Changing a minibinder against a cohesin domain-containing protein

The target is a cohesin domain-containing protein from a candidate division KSB1 bacterium.

Target sequence: MNLNLYDRFWFSAKIQSGKEVCGVECRIAYPPQLLEAVLDENGGVQAQLGSFFSNGSRDTTMLNANLEDDKPGTLVLGLSKLGESQPQNGKGALFSVLFKCIGVGEGELRFEQSHIYNAEAKEVPSKWHGANLQVVAINVVSAEIIPVEKG

Starting binder: MLTKEERVDEKRRQIREIFSDIRNRDFSPEERREYRRQAIRYAAAFLNFVIANGLDFREALKEVIELVRSLN

The predicted pose of the binder on its target:
Amino acid sequence: MNLNLYDRFWFSAKIQSGKEVCGVECRIAYPPQLLEAVLDENGGVQAQLGSFFSNGSRDTTMLNANLEDDKPGTLVLGLSKLGESQPQNGKGALFSVLFKCIGVGEGELRFEQSHIYNAEAKEVPSKWHGANLQVVAINVVSAEIIPVEKG
Amino acid sequence: MLTKEERVDEKRRQIREIFSDIRNRDFSPEERREYRRQAIRYAAAFLNFVIANGLDFREALKEVIELVRSLN
């Protein structure tokens, strides 16, 4: 994925689960020389809840994202669906996190120490896949990049 | 000044007291539903505090799930 210096972009995580999911604990490692997590007015990381937990349920949902103390280039994110005991499984967008490109180069977004929990707060085995990125300077002759996928 | 662990314990005590009050007080069904919804928001804030401070999210999630179930 090619990004321009000083652009903002959403990093979206999608889930596919045949098992019930009630809670998610997630750490995202990002290259701090290339990317900065965009913060809100209260110092939290700007994040959006995806459709997987927000699918019209009456449940109270929680999403919180913060920079991890003493570990540059890591943010921690927690999600939960509380109130209803209804299972949540299948495919869907789980969350998105807003980044800003602050440096030129190549890097990756990786998941670390990330866990999915069922309605008994027991871990559901999971695999997490990151993304590769490249940030380039904004001094190219005008070109138009036509996306193949909508995101 | 309280440690992160001491602050978690205080918040845990607060949500336990809130949920206990809802279970034990004479509320109308409509009042109970409203207070249940508010109590769950306090529990969500507790989970936010736990994850934001690098504390044990799984244990906090388990406790919150049990508290919410106690009102069903």

All structures and effects here are computed predictions, and none has been confirmed by experiment.

The first mutant, L47Q+I51Y+F57V, brings a large predicted loss. The original binder side chains are all hydrophobic: Leu47 lies against target Met62 and Leu82, Ile51 against target Glu25, Asn64 and Val76, and Phe57 against target Glu25, Met62 and Tyr117. The mutant cannot be placed reliably, perhaps because so much packing changes at once.

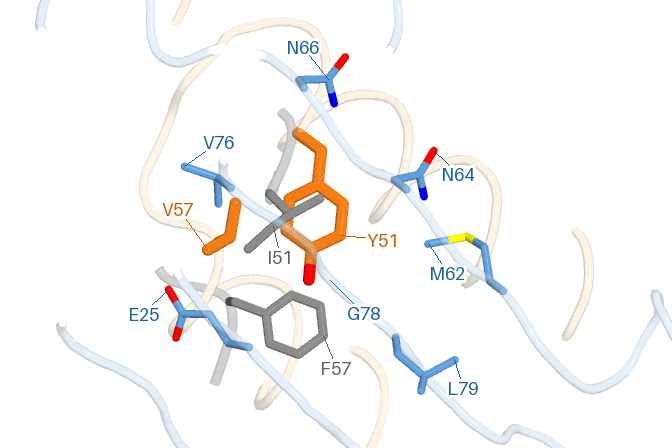
I51Y and F57V near target Glu25, Met62 and Val76, with old side chains gray, new ones orange and target residues blue. Throughout, dashed lines are the polar contacts of just the one model drawn; only those that persist from model to model count as bonds in the text.

With N48V+F57L+N72S, predicted affinity falls sharply. The binder gives up a polar side chain against target Met62 and Asn64, along with its aromatic ring at 57, while its terminal Asn72 had no steady contact to lose. No dependable complex emerges to separate these effects.

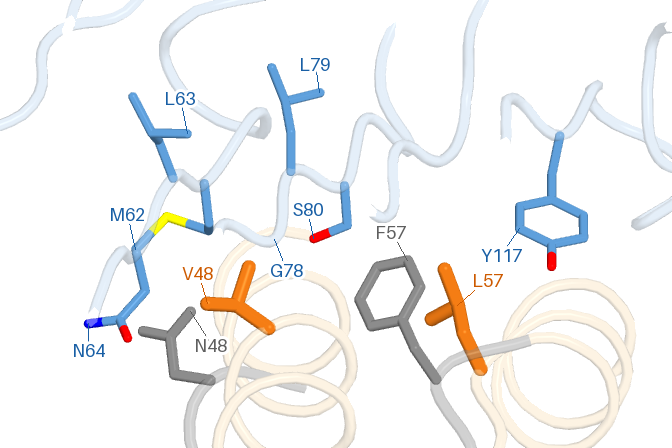
N48V and F57L near target Met62, Asn64 and Tyr117.

I40L+I65R is expected to be a stronger binder and becomes the best design so far. Leu40, in the binder's second helix, touches target Thr60 and Leu82 as isoleucine did. In the third helix, Arg65 keeps the contact with target Cys22 and adds hydrogen bonds to the backbone of target Leu82, Gly83 and Ala119. Arginine's long, hydrogen-donating side chain plausibly suits these loops, though the two changes share the credit.

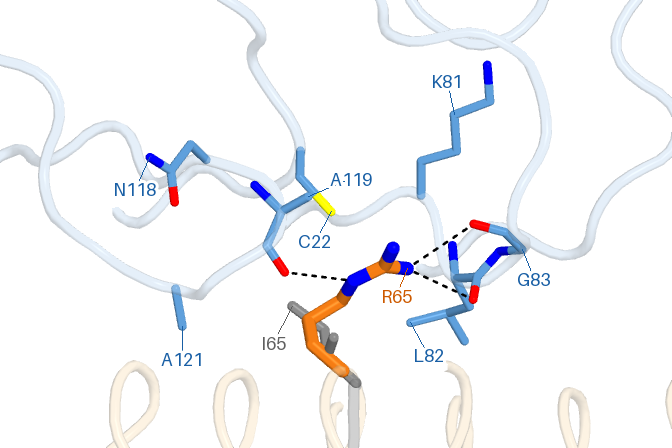
I65R with target Cys22, Leu82, Gly83 and Ala119.

Adding R36Q+A52I gives a predicted loss. Binder Arg36 only grazed target Gly83 and Glu84, and glutamine makes no steady contact. Ile52 leans on target Asn66, but neighboring binder Ile51 loses target Asn64. Extra bulk may disturb the fit, or the positive charge may be missed.

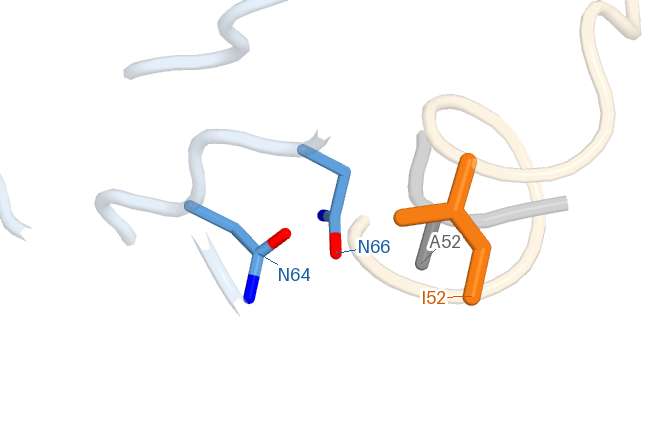
A52I beside target Asn64 and Asn66.

Predicted affinity rises with V8A+A44D+I51L, making it the best design so far. Binder position 8 stays clear of the target. Where Ala44 made only glancing contacts, Asp44 rests on target Met62 and hydrogen-bonds to target Asn64, whose amide is a natural partner for a carboxylate. Leu51 still covers target Asn64, Val76, Leu77 and Gly78 but leaves Glu25, and binder Asn48 gains a hydrogen bond to target Asn66. The new polar pairings may explain the gain.

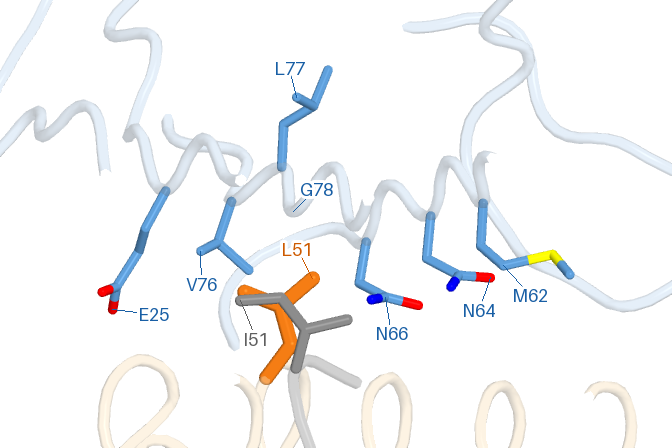
I51L among target Glu25, Asn64, Val76, Leu77 and Gly78.

On this new background, L40M+V68Y is expected to bind more weakly. Binder Met40 trades target Thr60 and Leu82 for Met62. Tyr68 adds target Gly83 to valine's contact with Leu82, but binder Leu47 loses that same leucine. Looser hydrophobic packing around it could be the cost.

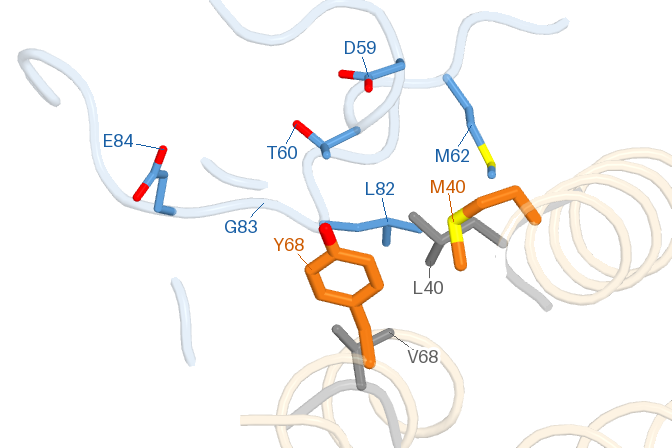
L40M and V68Y around target Thr60, Met62, Leu82 and Gly83.

R65I+N72S lowers predicted affinity. In the best design so far, binder Arg65 hydrogen-bonds to the backbone of target Lys81 and Ala119. Isoleucine cannot do this and only brushes target Asn118 and Ala119. New hydrogen bonds from binder Ser72 to target Glu84, and from binder Arg69 to the backbone of target Ala119, apparently do not compensate.

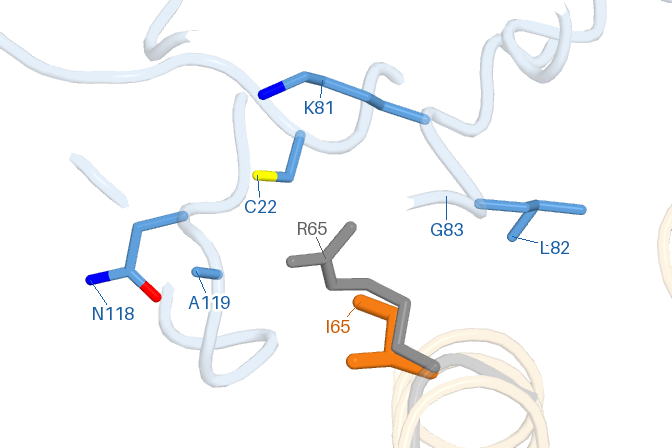
R65I with target Cys22, Lys81, Asn118 and Ala119.

L47V+R69I produces a large predicted loss. The shorter binder Val47 touches target Met62 in place of Leu82, and Ile69 settles on target Gly83, where arginine had skimmed Glu84 and Ala119. Binder Leu40 also loses target Leu82, and binder Arg65 shifts a backbone bond from target Ala119 to Gly83, so the damage may spread beyond the changed positions.

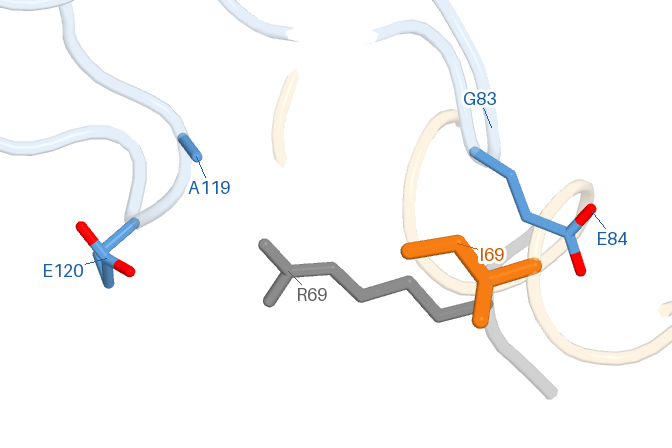
R69I near target Gly83, Glu84 and Ala119.

D44Y+K62H+R69N is expected to be a much weaker binder. Tyr44 gives up the hydrogen bond to target Asn64, but bonds to the backbone of target Thr60 and Leu82 and lies against target Met62, Ser80 and Leu82. Binder His62 keeps lysine's contact with target Ala121, while Asn69 makes no steady contact. These contacts do not explain so large a drop.

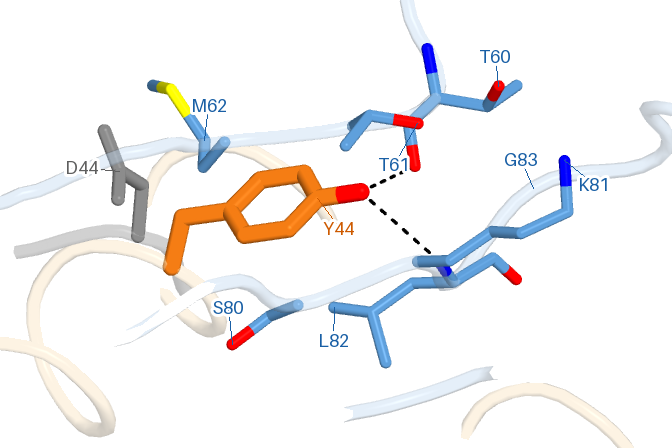
D44Y among target Thr60, Met62, Ser80 and Leu82.

For D44E+A52G+F57H, predicted affinity drops steeply, and the binder's placement is uncertain. The changes lengthen the acid that pairs with target Asn64, remove the methyl group touching target Asn66, and put a more polar ring where Phe57 met target Glu25 and Gly78. Glycine may also loosen the helix.

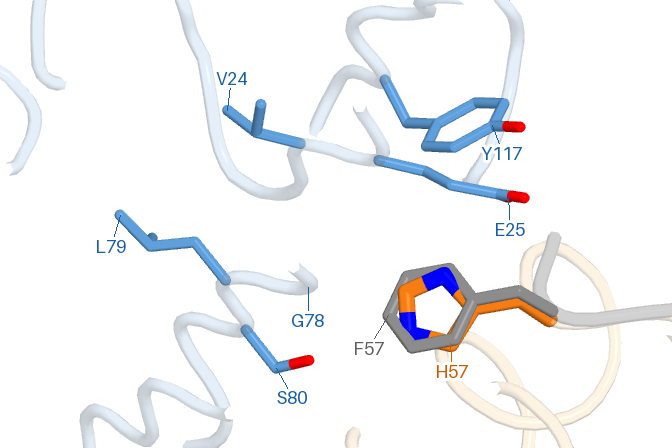
F57H near target Glu25, Gly78 and Tyr117.

D44E+L51I+A52V also gives a large predicted loss. Binder Glu44 still touches target Met62 but makes no hydrogen bond to Asn64, suggesting that length matters as well as charge. Ile51 keeps target Val76 and picks up Glu25, leaving Asn64, Leu77 and Gly78. Val52 meets target Asn66 as alanine did.

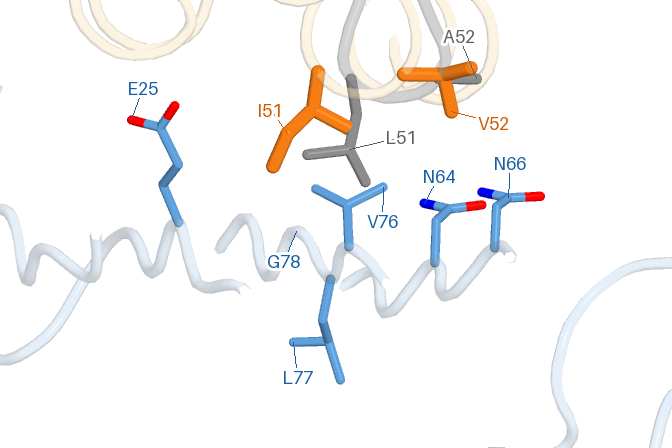
L51I and A52V with target Glu25, Asn64, Asn66 and Val76.

F57R+L61I+R69Y is expected to bind far more weakly. Binder Phe57 had covered target Glu25 and Gly78, Leu61 had rested on target Ser80 and Tyr117, and Arg69 had only light contacts. Arginine at 57 could in principle pair with that glutamate, but no reliable arrangement is found, perhaps because this strand surface needs a hydrophobic cover.

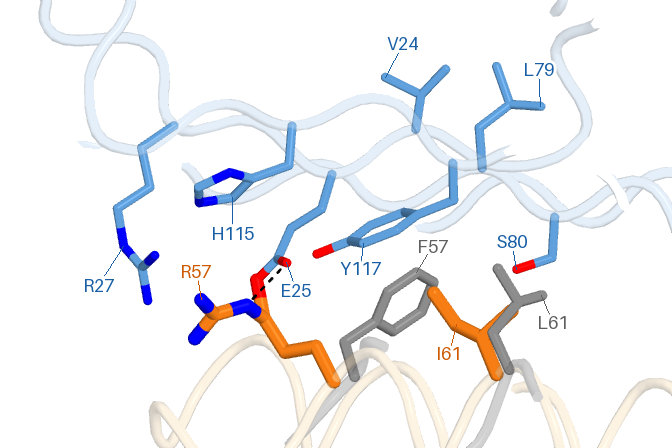
F57R and L61I near target Glu25, Ser80 and Tyr117.

Predicted affinity falls with R65M+R69I. Binder Met65 is long enough to touch target Cys22 and Ala121, but cannot donate arginine's hydrogen bonds to the target backbone. Ile69 finds no steady partner. Reach alone seems insufficient at 65, though both arginines are removed together.

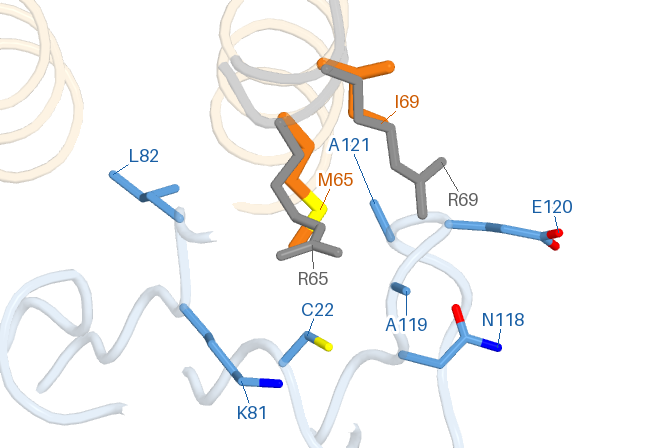
R65M and R69I near target Cys22, Lys81, Ala119 and Ala121.

N48D+R58E+N72M brings a heavy predicted loss, with no trustworthy complex. Binder Asn48 had hydrogen-bonded to target Asn66, and Arg58 lay on target Tyr117 while bonding to the backbone of Ala121. Asn72 only grazed target Glu84. The new acids lack side-chain hydrogen donors and may be repelled by nearby target glutamates.

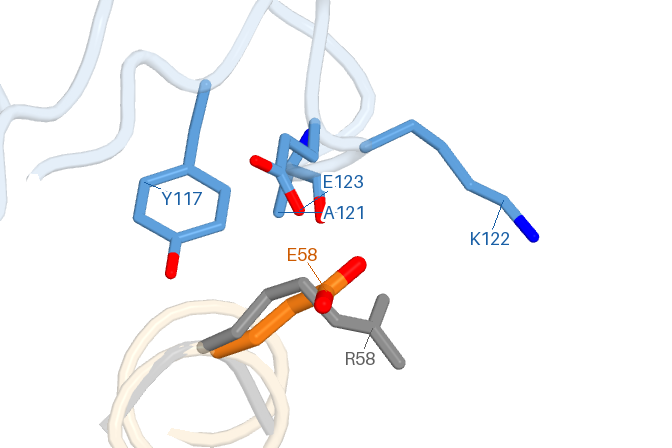
R58E near target Tyr117, Ala121 and Glu123.

A52Q+K62W+V68I is expected to be a weaker binder. Each larger side chain keeps its predecessor's target partner: Gln52 meets Asn66, Trp62 meets Ala121, and Ile68 meets Leu82. Binder Arg69 even gains a bond to the backbone of target Ala119, so the contacts leave this result unexplained.

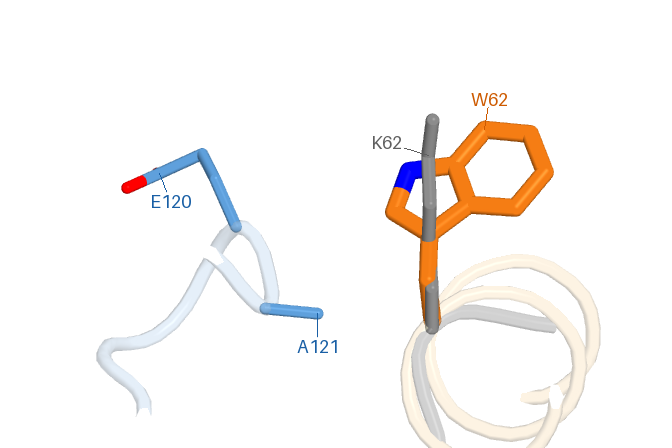
K62W beside target Glu120 and Ala121.

F57Y+R65Q gives a predicted loss. Binder Tyr57 retains target Glu25 and Gly78 and adds a hydrogen bond to Ser80. Gln65 bonds to the backbone of target Lys81 and Gly83 and touches Leu82, but leaves Cys22 and Ala119, while binder Leu40 and Leu47 both lose target Leu82. The shorter glutamine may be unable to span both loops as arginine does.

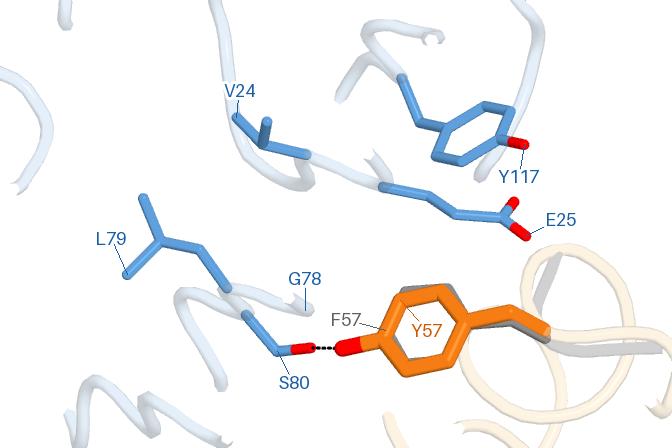
F57Y with target Glu25, Gly78 and Ser80.

With A43F+D44N+L47R, predicted affinity falls a long way, and the complex cannot be modelled with confidence. Binder position 43, previously without steady contact, gains a bulky ring, and the partner of target Asn64 loses its charge. Arg47 replaces a leucine that lay against target Leu82, where a charge is probably hard to accommodate.

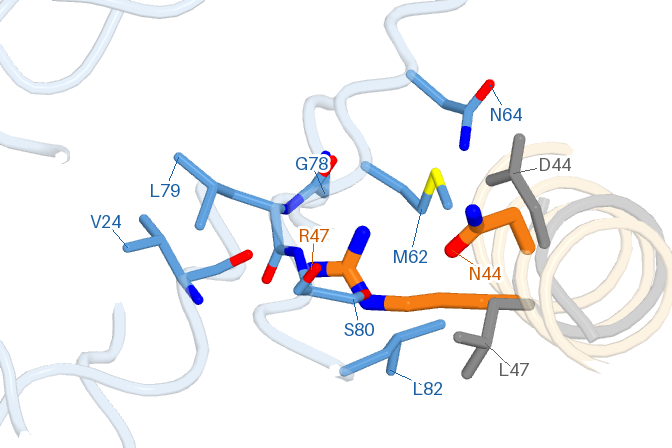
D44N and L47R laid onto the earlier design's pose, near target Met62, Asn64 and Leu82.

L40I+D44A, which restores two starting residues, is expected to weaken binding. Binder Ile40 only skims target Asp59 and Leu82, where leucine sat against Thr60 and Leu82. Ala44 keeps target Met62 but cannot hydrogen-bond to Asn64. Binder Phe57 and Leu61 also lose target Gly78 and Ser80, respectively, suggesting a small shift in how the helices sit.

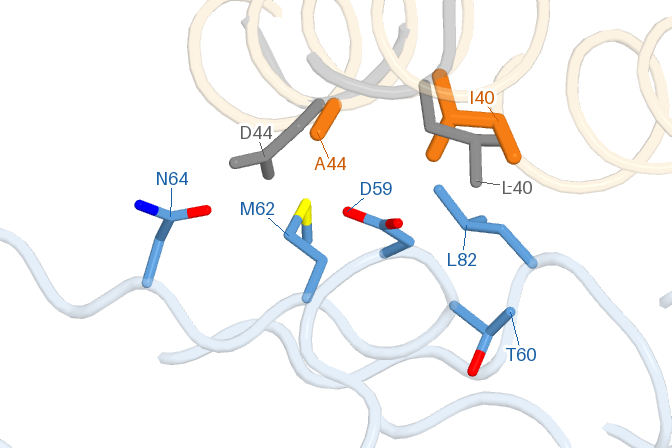
L40I and D44A with target Thr60, Met62, Asn64 and Leu82.

N48E+K62L lowers predicted affinity. Binder Glu48 still touches target Asn64 but lacks asparagine's hydrogen bond to Asn66, and Leu62 meets target Ala121 as lysine did. The missing bond is a plausible cause, although the binder also becomes more negative.

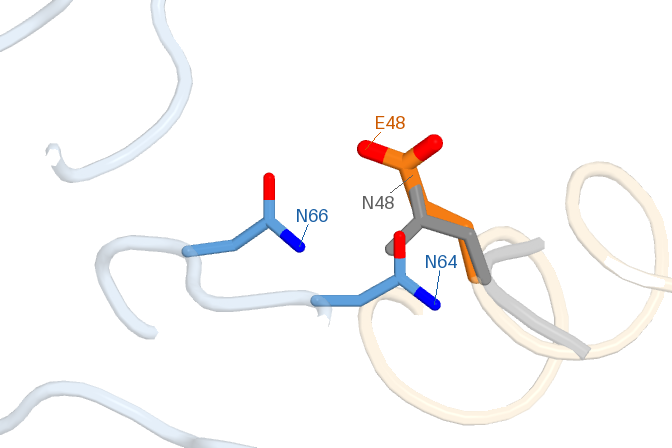
N48E beside target Asn64 and Asn66.

The best design overall carries V8A+I40L+A44D+I51L+I65R. It is expected to be a much stronger binder than the start, and its interface is modelled with confidence.

Final binder: MLTKEERADEKRRQIREIFSDIRNRDFSPEERREYRRQALRYADAFLNFVLANGLDFREALKEVRELVRSLN

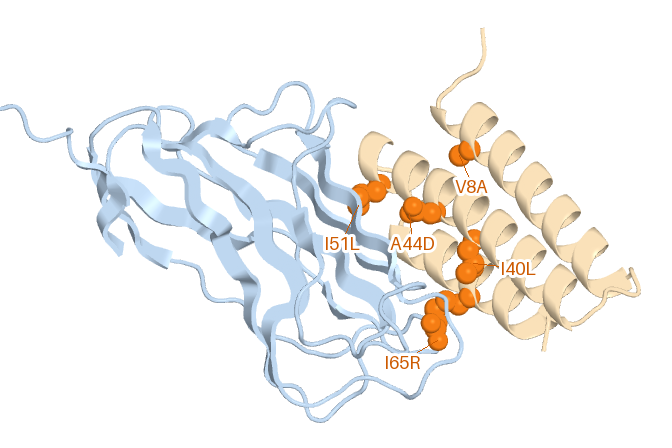
The whole final complex, with the target pale blue, the binder pale orange and side chains that differ from the start as orange spheres.

For this target, the predictions favor hydrophobic packing combined with well-placed hydrogen bonds, although every mutant combines changes and single-position preferences remain inferences. Binder Leu40, Leu47, Val64 and Val68 surround target Leu82. Binder Leu51, Phe57 and Leu61 cover the target's strands around Val76, Gly78, Ser80 and Tyr117. The target's Asn64 and Asn66 suit short polar partners, binder Asp44 and Asn48, with a small Ala52 alongside. Its loop backbone suits long hydrogen donors, with binder Arg65 reaching Lys81 and Ala119, and binder Arg58 reaching Ala121.

The predictions argue against charging or shortening binder position 47, replacing Phe57, lengthening the polar residues at 44 and 48, and giving up the arginines at 58 and 65. Added bulk at 52, 62 or 68 brings no predicted benefit in the combinations tried, and even new hydrogen bonds are a poor guide when existing contacts are lost to make them.